# Fitting a Minibinder to a DUF960 Domain

The target was a DUF960 domain-containing protein from Turicibacter, and the binder was a minibinder, a small designed protein of 93 residues. The chosen site posed a mixed chemical problem. Along one side ran a target strand, Gln2 to Ile5, whose backbone could pair with a strand from a partner. Beside it, target helices presented a greasy, aromatic surface built from Ile15, Leu19, Phe20, Trp22 and Tyr23. Polar groups bordered that surface: Ser7, Asn10 and Asp16, with Lys68 and Ile70 further along. A binder therefore had to cover nonpolar side chains without leaving the neighboring polar groups poorly matched.

All structures and changes in binding described here were computed, not measured in a laboratory.

Target sequence: MQRYITSGVNEQISIDIQLFCWYCYEVVKATGKYDYLQVFELKTVGEDTQQIEHRQEVPEYNQVYQLKSINPIEQKIFIIDEGEYATMLLAEEY

Starting binder sequence: QEFIIIKVKDVDDPNLHIVGALFDDFGVIAMTLYYNEKTGKLEFILFYDGRYFELKEIEDIEEVAKKNGISEEDKKVAEKAFKKIVEYYEENQ

Predicted structure:
Amino acid sequence: MQRYITSGVNEQISIDIQLFCWYCYEVVKATGKYDYLQVFELKTVGEDTQQIEHRQEVPEYNQVYQLKSINPIEQKIFIIDEGEYATMLLAEEY
Amino acid sequence: QEFIIIKVKDVDDPNLHIVGALFDDFGVIAMTLYYNEKTGKLEFILFYDGRYFELKEIEDIEEVAKKNGISEEDKKVAEKAFKKIVEYYEENQ
């Protein structure tokens, strides 16, 4: 399966956050119980902590993570799973 | 321990390849290779506990670990991740 990011993601989301979101997606996909639309809410906590809420609708799943990052960001991103490929994009690019 | 290899491409830059080697405790250690096939440039980036360090070669990990108080165990994980990402890159040329 091929993975893509948009230029909007490349420009705005540091690679440590991108890789973490890809990892969360792979964990859920490995269960076999996953939605084509994976949602990540990115919020800053203080100056050095990235909060990431990973969720999907069907089946309902929600996990919240915090990781240290020197470039935390406020953003909403999606991973769209189309079977043979998946694309990470900003929610505003959907 | 096993690494998960994630390869990602920019939809708007066909020359850029991004390969991540992630450990199962990713919040601490990850290794990333940026490869630009137009320029031939390779950039390795070690992520450790929310900080990042640019590397040119595996030997740079020793200096980074000493200067930043990275444990011997975590240093060895970073070295293994570097080797895995290089192996992946070489196998997929």
């Amino acid at each position: 399966m091929q993975r893509y990011i948009t230029s909007g993601v490349n420009e705005q989301i540091s690679i440590d956050i991108q890789l973490f979101c890809w990892y969360c997606y792979e964990v859920v996909k490995a269960t076999g119980k996953y939605d084509y639309l994976q949602v990540f809410e990115l919020k800053t906590v203080g100056e050095d902590t990235q909060q990431i809420e990973h969720r999907q609708e069907v089946p309902e799943y929600n996990q919240v993570y915090q990781l240290k990052s020197i470039n935390p960001i406020e953003q909403k991103i999606f991973i769209i799973d189309e079977g043979e490929y998946a694309t990470m994009l900003l929610a505003e690019e959907y | 321990q096993e690494f998960i290899i994630i390869k990602v491409k920019d939809v708007d830059d066909p020359n850029l390849h991004i390969v991540g080697a992630l450990f199962d405790d990713f919040g601490v250690i990850a290794m990333t290779l940026y490869y630009n096939e137009k320029t031939g440039k390779l950039e390795f980036i070690l992520f450790y506990d929310g900080r990042y360090f640019e590397l040119k070669e595996i030997e740079d990990i020793e200096e980074v670990a000493k200067k930043n108080g990275i444990s011997e165990e975590d240093k060895k994980v970073a070295e293994k991740a570097f080797k895995k990402i290089v192996e992946y890159y070489e196998e997929n040329q």

The starting design was the first lead. Each mutant below was built on the current lead and compared with it.

Mutant 1. The V11K swap changed a loop residue just after the binder's first strand. Val11 had touched the target's Tyr4, Ile5 and Thr6, and its backbone had hydrogen-bonded with that of Ile5. For the V11K variant, the predicted binding affinity declined, so the starting design stayed the lead. Lys11 kept the backbone bond and its contact with Tyr4, but its side chain no longer rested on Ile5 or Thr6. Exchanging a nonpolar side chain for a charged one probably cost some nonpolar contact here.

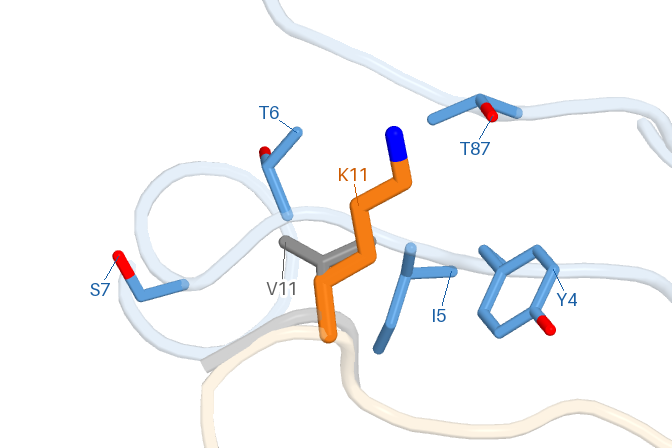
V11K beside target residues Tyr4, Ile5, Thr6, Ser7 and Thr87, with the old side chain in gray, the new one in orange and the target's residues in blue. Only one of the repeated predictions is pictured each time, with dashes for its possible hydrogen bonds; the text goes by what most predictions agree on, which may be fewer bonds.

Mutant 2. Two swaps were made together: D24E in a loop and Y52H on the fifth strand. Asp24 had only brushed the target's Tyr23, while Tyr52 had lain against the target's Ile70. The D24E and Y52H variant's affinity probably stayed about level with the current lead's, and the lead was unchanged. Glu24 touched Tyr23 as lightly as before, and His52 made only slight contact with Ile70. Binder residues Ile6 and Phe26 both gained contact with Tyr23, which may have offset the weaker contact at position 52.

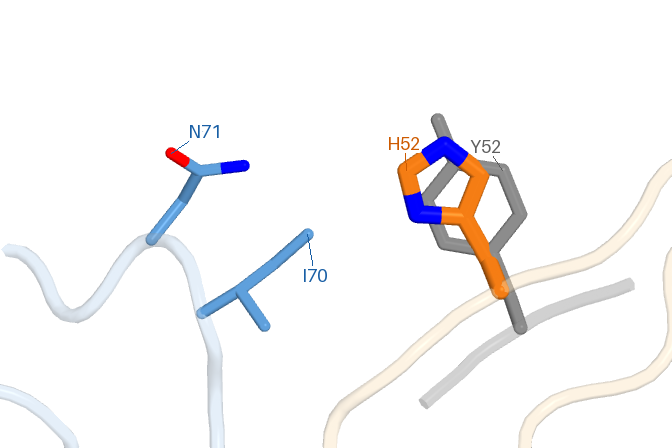
Y52H beside target residues Ile70 and Asn71.

Mutant 3. The F26I swap replaced an aromatic loop residue with a smaller, branched one. Phe26 had rested against the target's Phe20. Swapping in F26I was predicted to leave a weaker binder of the target, and the starting design remained the lead. The model did not settle on a dependable placement for this mutant, so its new contacts cannot be read. Isoleucine is nonpolar too, but it lacks the aromatic ring that had faced Phe20, and that loss is a plausible reason.

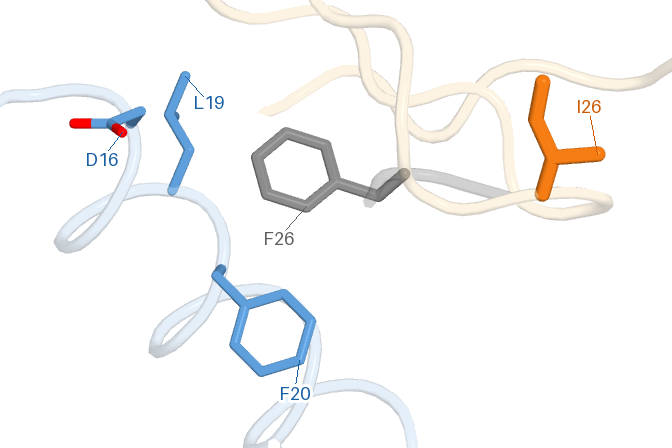
F26I, laid onto the earlier design's pose, beside target residues Asp16, Leu19 and Phe20.

Mutant 4. This mutant joined T32M, on the third strand, with G50W, in a loop. Thr32 had lightly touched the target's Ile15 and Leu19. Gly50 had used its backbone to hydrogen-bond with the backbone of the target's Ile70. For the T32M and G50W variant, the predicted binding affinity declined sharply, and the lead did not change. No reliable arrangement emerged at either position. Tryptophan is far bulkier than glycine and may not have fitted so close to the target, but the two swaps were never separated, so the blame cannot be assigned.

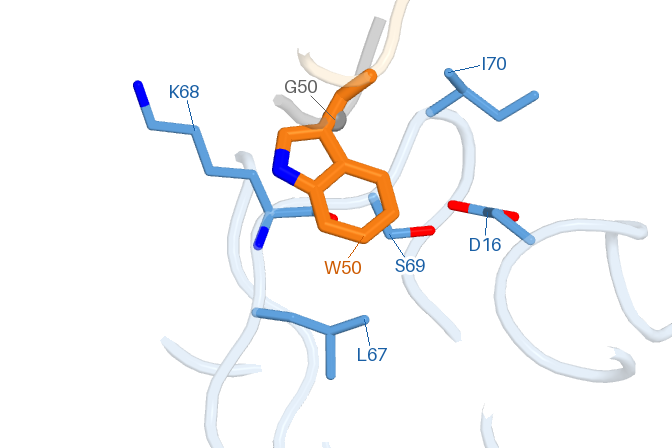
G50W beside target residues Asp16, Leu67, Lys68, Ser69 and Ile70.

Mutant 5. K9P and V11L were swapped in together. Lys9 sat on the first strand, where its backbone hydrogen-bonded with the target's Arg3 and Ile5 and its side chain lay along Tyr4. Val11 had its own backbone bond to Ile5 and touched Tyr4, Ile5 and Thr6. The K9P and V11L variant's affinity probably sank far below the current lead's, leaving the starting design in place. The predicted pose was too uncertain to interpret. Proline lacks the backbone N-H group that other residues have, so it may have disturbed the strand pairing, though the share due to V11L is unknown.

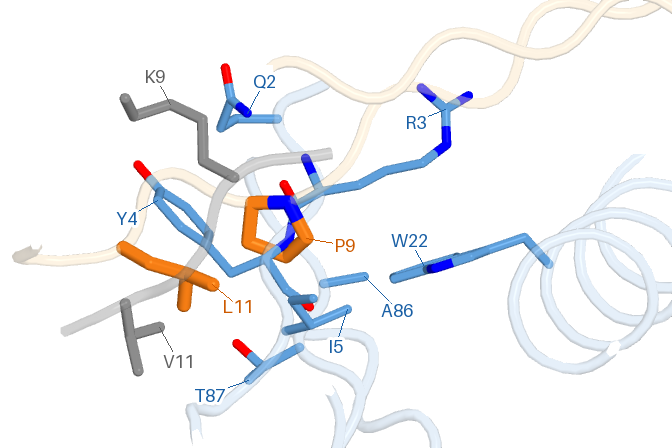
V11L and K9P, laid onto the earlier design's pose, beside target residues Gln2, Arg3, Tyr4, Ile5, Trp22, Ala86 and Thr87.

Mutant 6. The D12S swap altered a loop residue that had both touched and hydrogen-bonded with the target's Ser7. Swapping in D12S was predicted to leave a much weaker binder of the target, so the lead stayed as it was. The model gave no trustworthy position for Ser12. Serine is polar, but it is shorter than aspartate and carries no charge, so it may have been a poor replacement for the partner Ser7 had before.

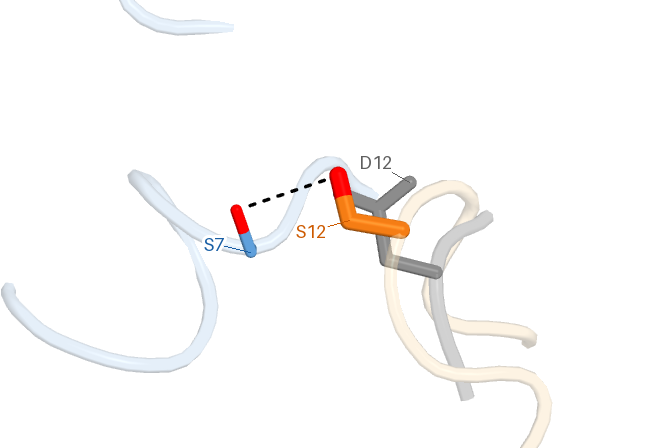
D12S beside the target's Ser7.

Mutant 7. K7R, on the first strand, came with I18V, on the second. Lys7 had made only marginal contact with the target's Arg3, while Ile18 had rested on the target's Ile15. For the K7R and I18V variant, the predicted binding affinity declined, and the starting design was kept. Arg7 still grazed Arg3, and Val18 now met Ile15 only lightly. Valine is smaller than isoleucine, so reduced nonpolar contact is a reasonable explanation, although neither swap was tested alone.

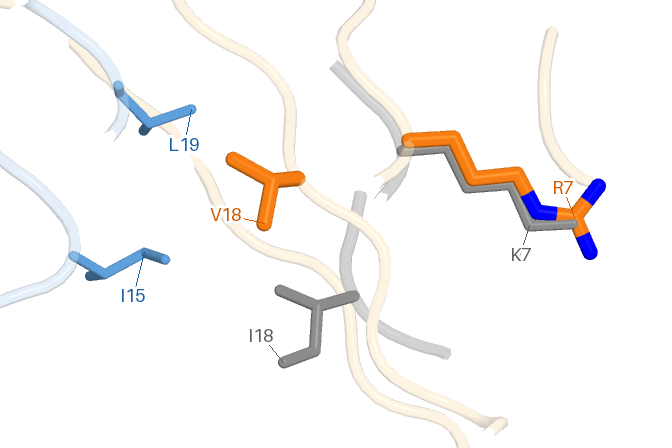
I18V and K7R, with the old binder laid onto the new pose, beside target residues Ile15 and Leu19.

Mutant 8. D12L and Y52W were combined. Asp12 had hydrogen-bonded with the target's Ser7, and Tyr52 had lain against Ile70. The D12L and Y52W variant's affinity probably fell far below the current lead's, and neither swap was carried forward. The predicted placement was again unreliable. Leucine cannot form the side-chain hydrogen bond that Asp12 had made, which may have contributed, but the effect of Trp52 was not isolated.

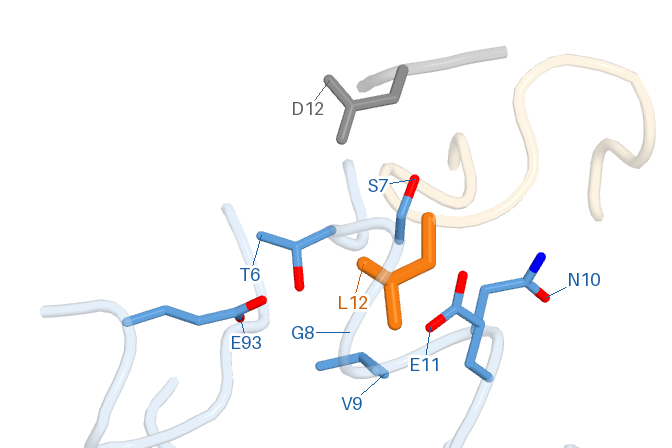
D12L, laid onto the earlier design's pose, beside target residues Thr6, Ser7, Gly8, Val9, Asn10, Glu11 and Glu93.

Mutant 9. The V8L swap exchanged one nonpolar residue for a slightly larger one on the first strand. Val8 had touched the target's Arg3, Ile5 and Trp22. Swapping in V8L was predicted to leave a much stronger binder of the target, so this mutant became the current lead. Leu8 kept Arg3 and Trp22 but gave up Ile5. Elsewhere, Ile6 reached Tyr23, Asp49 met Lys68 and Tyr52 hydrogen-bonded with Ser14, while Phe47 lost Ile15. The larger nonpolar side chain may have suited this spot better and allowed the surrounding contacts to shift.

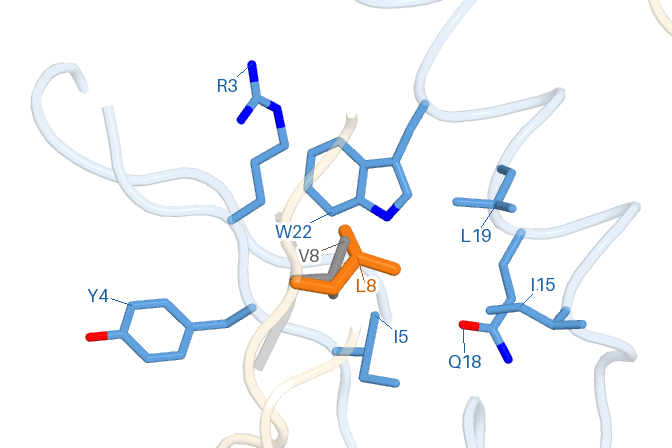
V8L beside target residues Arg3, Tyr4, Ile5, Ile15, Gln18, Leu19 and Trp22.

Mutant 10. Built on the V8L lead, this mutant carried K9L and G50L. Lys9 now touched the target's Gln2 and Tyr4 while its backbone bonded with Arg3 and Ile5. Gly50 still made its backbone bond with Ile70. For the K9L and G50L variant, the predicted binding affinity declined sharply, and the V8L design remained the lead. No confident contacts could be assigned. Leucine removed the charge at position 9 and added bulk at position 50; either change might have hurt, and the pair does not show which.

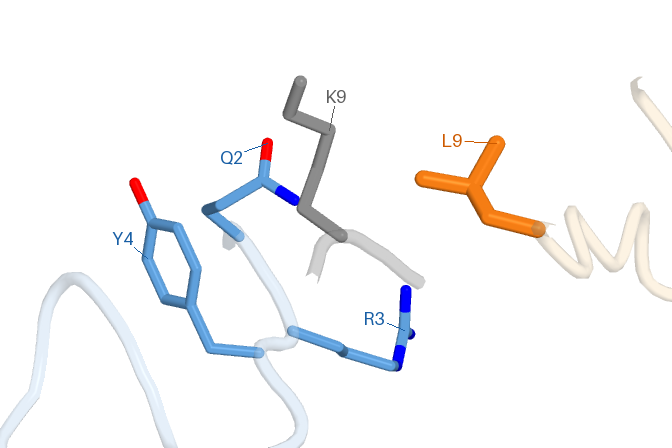
K9L, laid onto the earlier design's pose, beside target residues Gln2, Arg3 and Tyr4.

Mutant 11. D10E and V11K were swapped in together. Asp10, at the end of the first strand, had hydrogen-bonded with the target's Ser7 and Asn10. Val11 had touched Ile5 and Thr6 and kept its backbone bond to Ile5. The D10E and V11K variant's affinity probably rose above the current lead's, and both swaps were carried forward. Glu10 touched Ile5, Ser7 and Asn10, and its side chain hydrogen-bonded with the backbone of Ser7. Lys11 lay against Tyr4 and kept the backbone bond, while Asp12 lost its bond to Ser7. Glutamate's extra length may have helped it reach these groups. V11K alone had been predicted to weaken the starting design, so its value may depend on its surroundings.

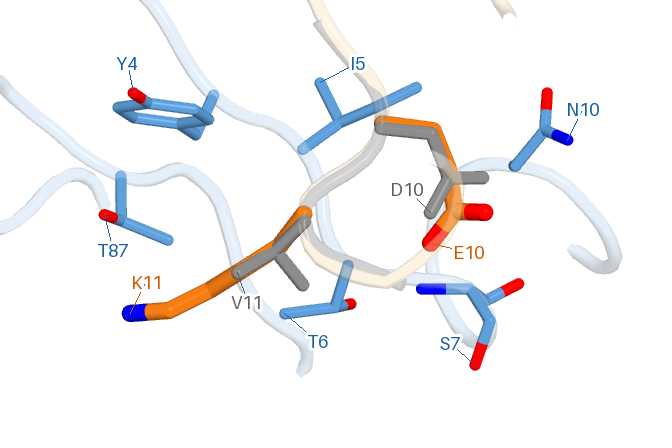
D10E and V11K beside target residues Tyr4, Ile5, Thr6, Ser7, Asn10 and Thr87.

Mutant 12. The E57S swap changed a loop residue that had no lasting contact with the target. Swapping in E57S was predicted to leave an about equally good binder of the target, and the lead stayed the same. Ser57 made no steady contact either, which fits a position outside the interface.

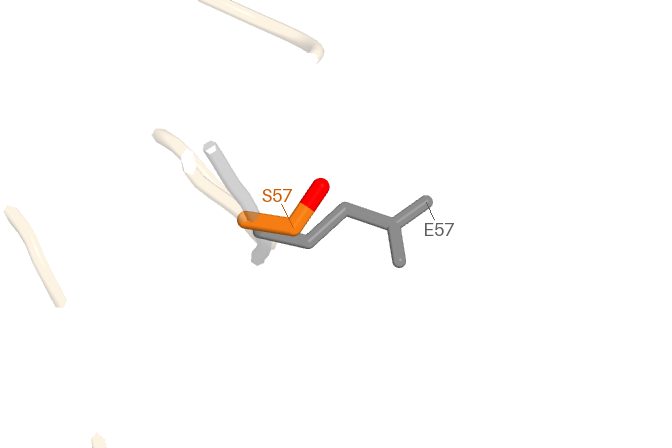
E57S, with no target residue close enough to be drawn.

Mutant 13. The K9D swap reversed the charge at position 9, where Lys9 had touched the target's Gln2 and Tyr4 and formed backbone bonds with Arg3 and Ile5. For the K9D variant, the predicted binding affinity declined sharply, so Lys9 was retained. Asp9 preserved the backbone bonds and the contact with Tyr4 but lost Gln2. Ile6 also came away from Tyr23, Leu22 from Leu19, and Glu10 lost its hydrogen bond to Ser7, while Phe47 gained Ile15. The new negative charge, close to Glu10, may have upset this region.

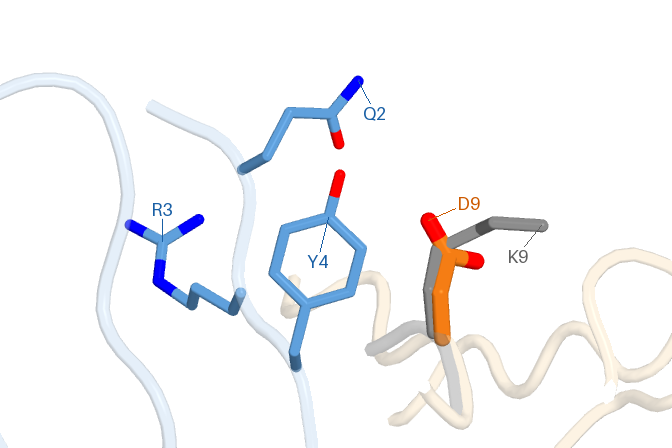
K9D beside target residues Gln2, Arg3 and Tyr4.

Mutant 14. I4K, on the first strand, was paired with E87K, on the second helix. Ile4 had rested on the target's Tyr23, whereas Glu87 had no steady target contact. The I4K and E87K variant's affinity probably stayed about level with the current lead's, and the lead was unchanged. Lys4 still lay against Tyr23, and Lys87 remained clear of the target. Lysine's long hydrocarbon portion may have let it stand in for isoleucine.

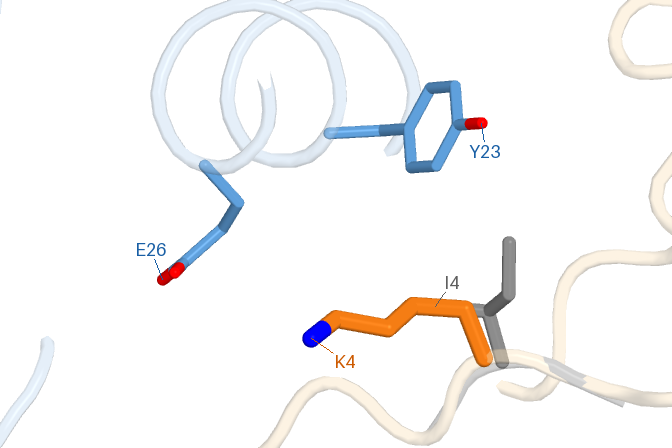
I4K beside target residues Tyr23 and Glu26.

Mutant 15. K9A was combined with Y52R. Lys9 had the same contacts as before, and Tyr52 now touched the target's Asp16 and hydrogen-bonded with Ser14 and Asp16. Swapping in K9A and Y52R was predicted to leave a much weaker binder of the target, and neither was kept. Ala9 retained its backbone bonds and Tyr4, but Arg52 had no steady target contact. Glu10 lost Ile5 and Asn10, and Ile6 lost Tyr23, while Phe47 gained Ile15. The missing hydrogen bonds of Tyr52 may explain part of the drop, but the swaps cannot be separated.

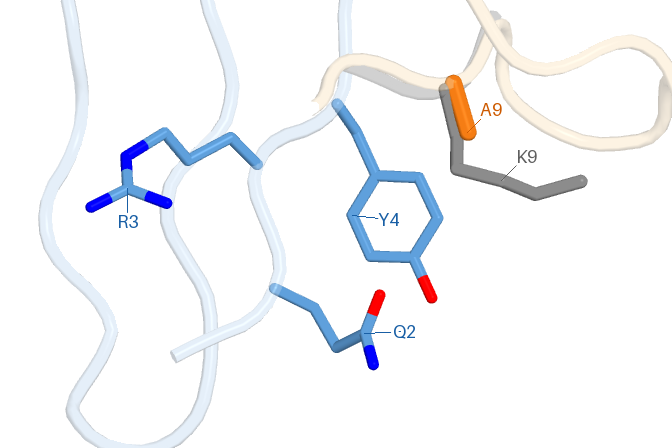
K9A beside target residues Gln2, Arg3 and Tyr4.

Mutant 16. The Y89W swap exchanged one aromatic residue for another on the second helix, where Tyr89 had no steady target contact. For the Y89W variant, the predicted binding affinity held about steady, so the lead stayed in place. Trp89 also stayed away from the target. Lys9 lost its contact with Gln2, but that loss did not bring a clear predicted penalty.

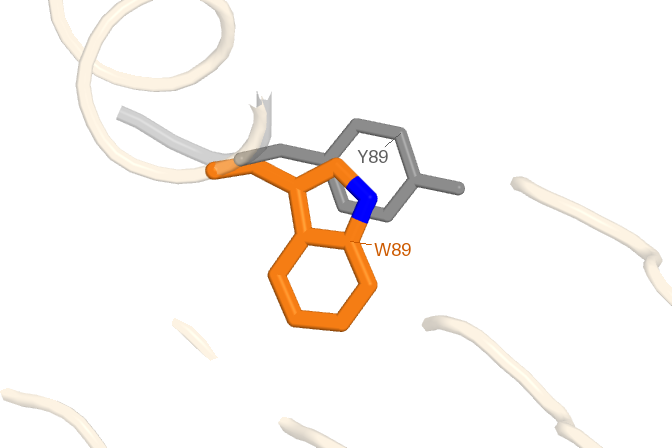
Y89W, with no target residue close enough to be drawn.

Mutant 17. I4K was tested alone on the current lead, where Ile4 had rested on the target's Tyr23. The I4K variant's affinity probably stayed about level with the current lead's, and the swap was not carried forward. Lys4 again lay against Tyr23, although Lys9 lost Gln2. Keeping the Tyr23 contact is a likely reason that the change was tolerated.

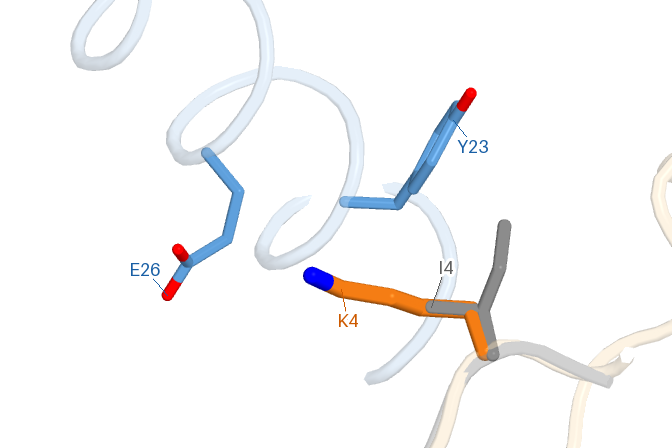
I4K beside target residues Tyr23 and Glu26.

The overall best was the design from Mutant 11, which carried V8L, D10E and V11K and was predicted to bind far better than the starting design.

Final binder sequence: QEFIIIKLKEKDDPNLHIVGALFDDFGVIAMTLYYNEKTGKLEFILFYDGRYFELKEIEDIEEVAKKNGISEEDKKVAEKAFKKIVEYYEENQ

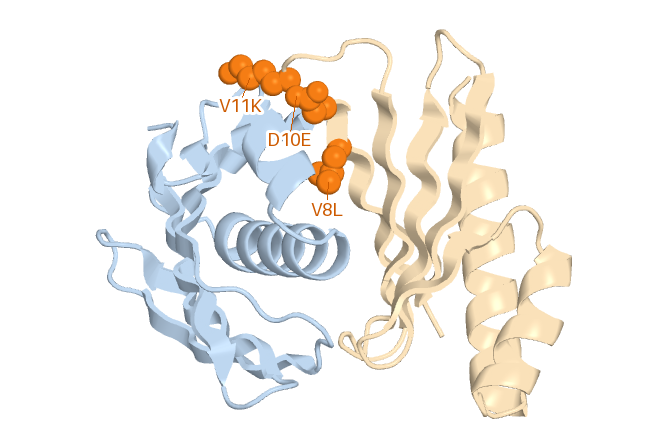
The whole final complex, with the target in pale blue, the binder in pale orange and the side chains that differ from the start shown as orange spheres.

What this target wants from a binder

The predictions favor a first binder strand that pairs with the target's edge strand and places different chemistry along its length. Position 8 favors leucine over valine, against Arg3 and Trp22. Position 9 favors lysine: aspartate alone was predicted to be much worse, and proline, leucine and alanine all appeared in much weaker pairs. Backbone bonds alone were not enough, since Asp9 and Ala9 kept them.

At positions 10 and 11, glutamate and lysine are favored as a pair on the Leu8 design. Lysine at 11 was unfavorable by itself on the starting design, and glutamate at 10 was never tested alone. Asp12 also mattered in the starting design, where serine was much worse, but its bond to Ser7 was absent from the best design.

Nonpolar contact is favored against the target's helices. Phe26 suits Phe20 better than isoleucine does, and Ile18 may be preferable to valine near Ile15, though that test included K7R. Position 4 accepts either isoleucine or lysine against Tyr23.

On the far side, it is prudent to keep Gly50, whose backbone meets Ile70, because both bulky replacements appeared in much weaker pairs. Tyr52 is a sensible choice for hydrogen-bonding with Ser14 and Asp16; tryptophan and arginine came in poor pairs, while histidine, paired with D24E, was about neutral before those bonds had formed. Away from the interface, positions 57 and 89 tolerated their swaps, so changes there offer little predicted benefit.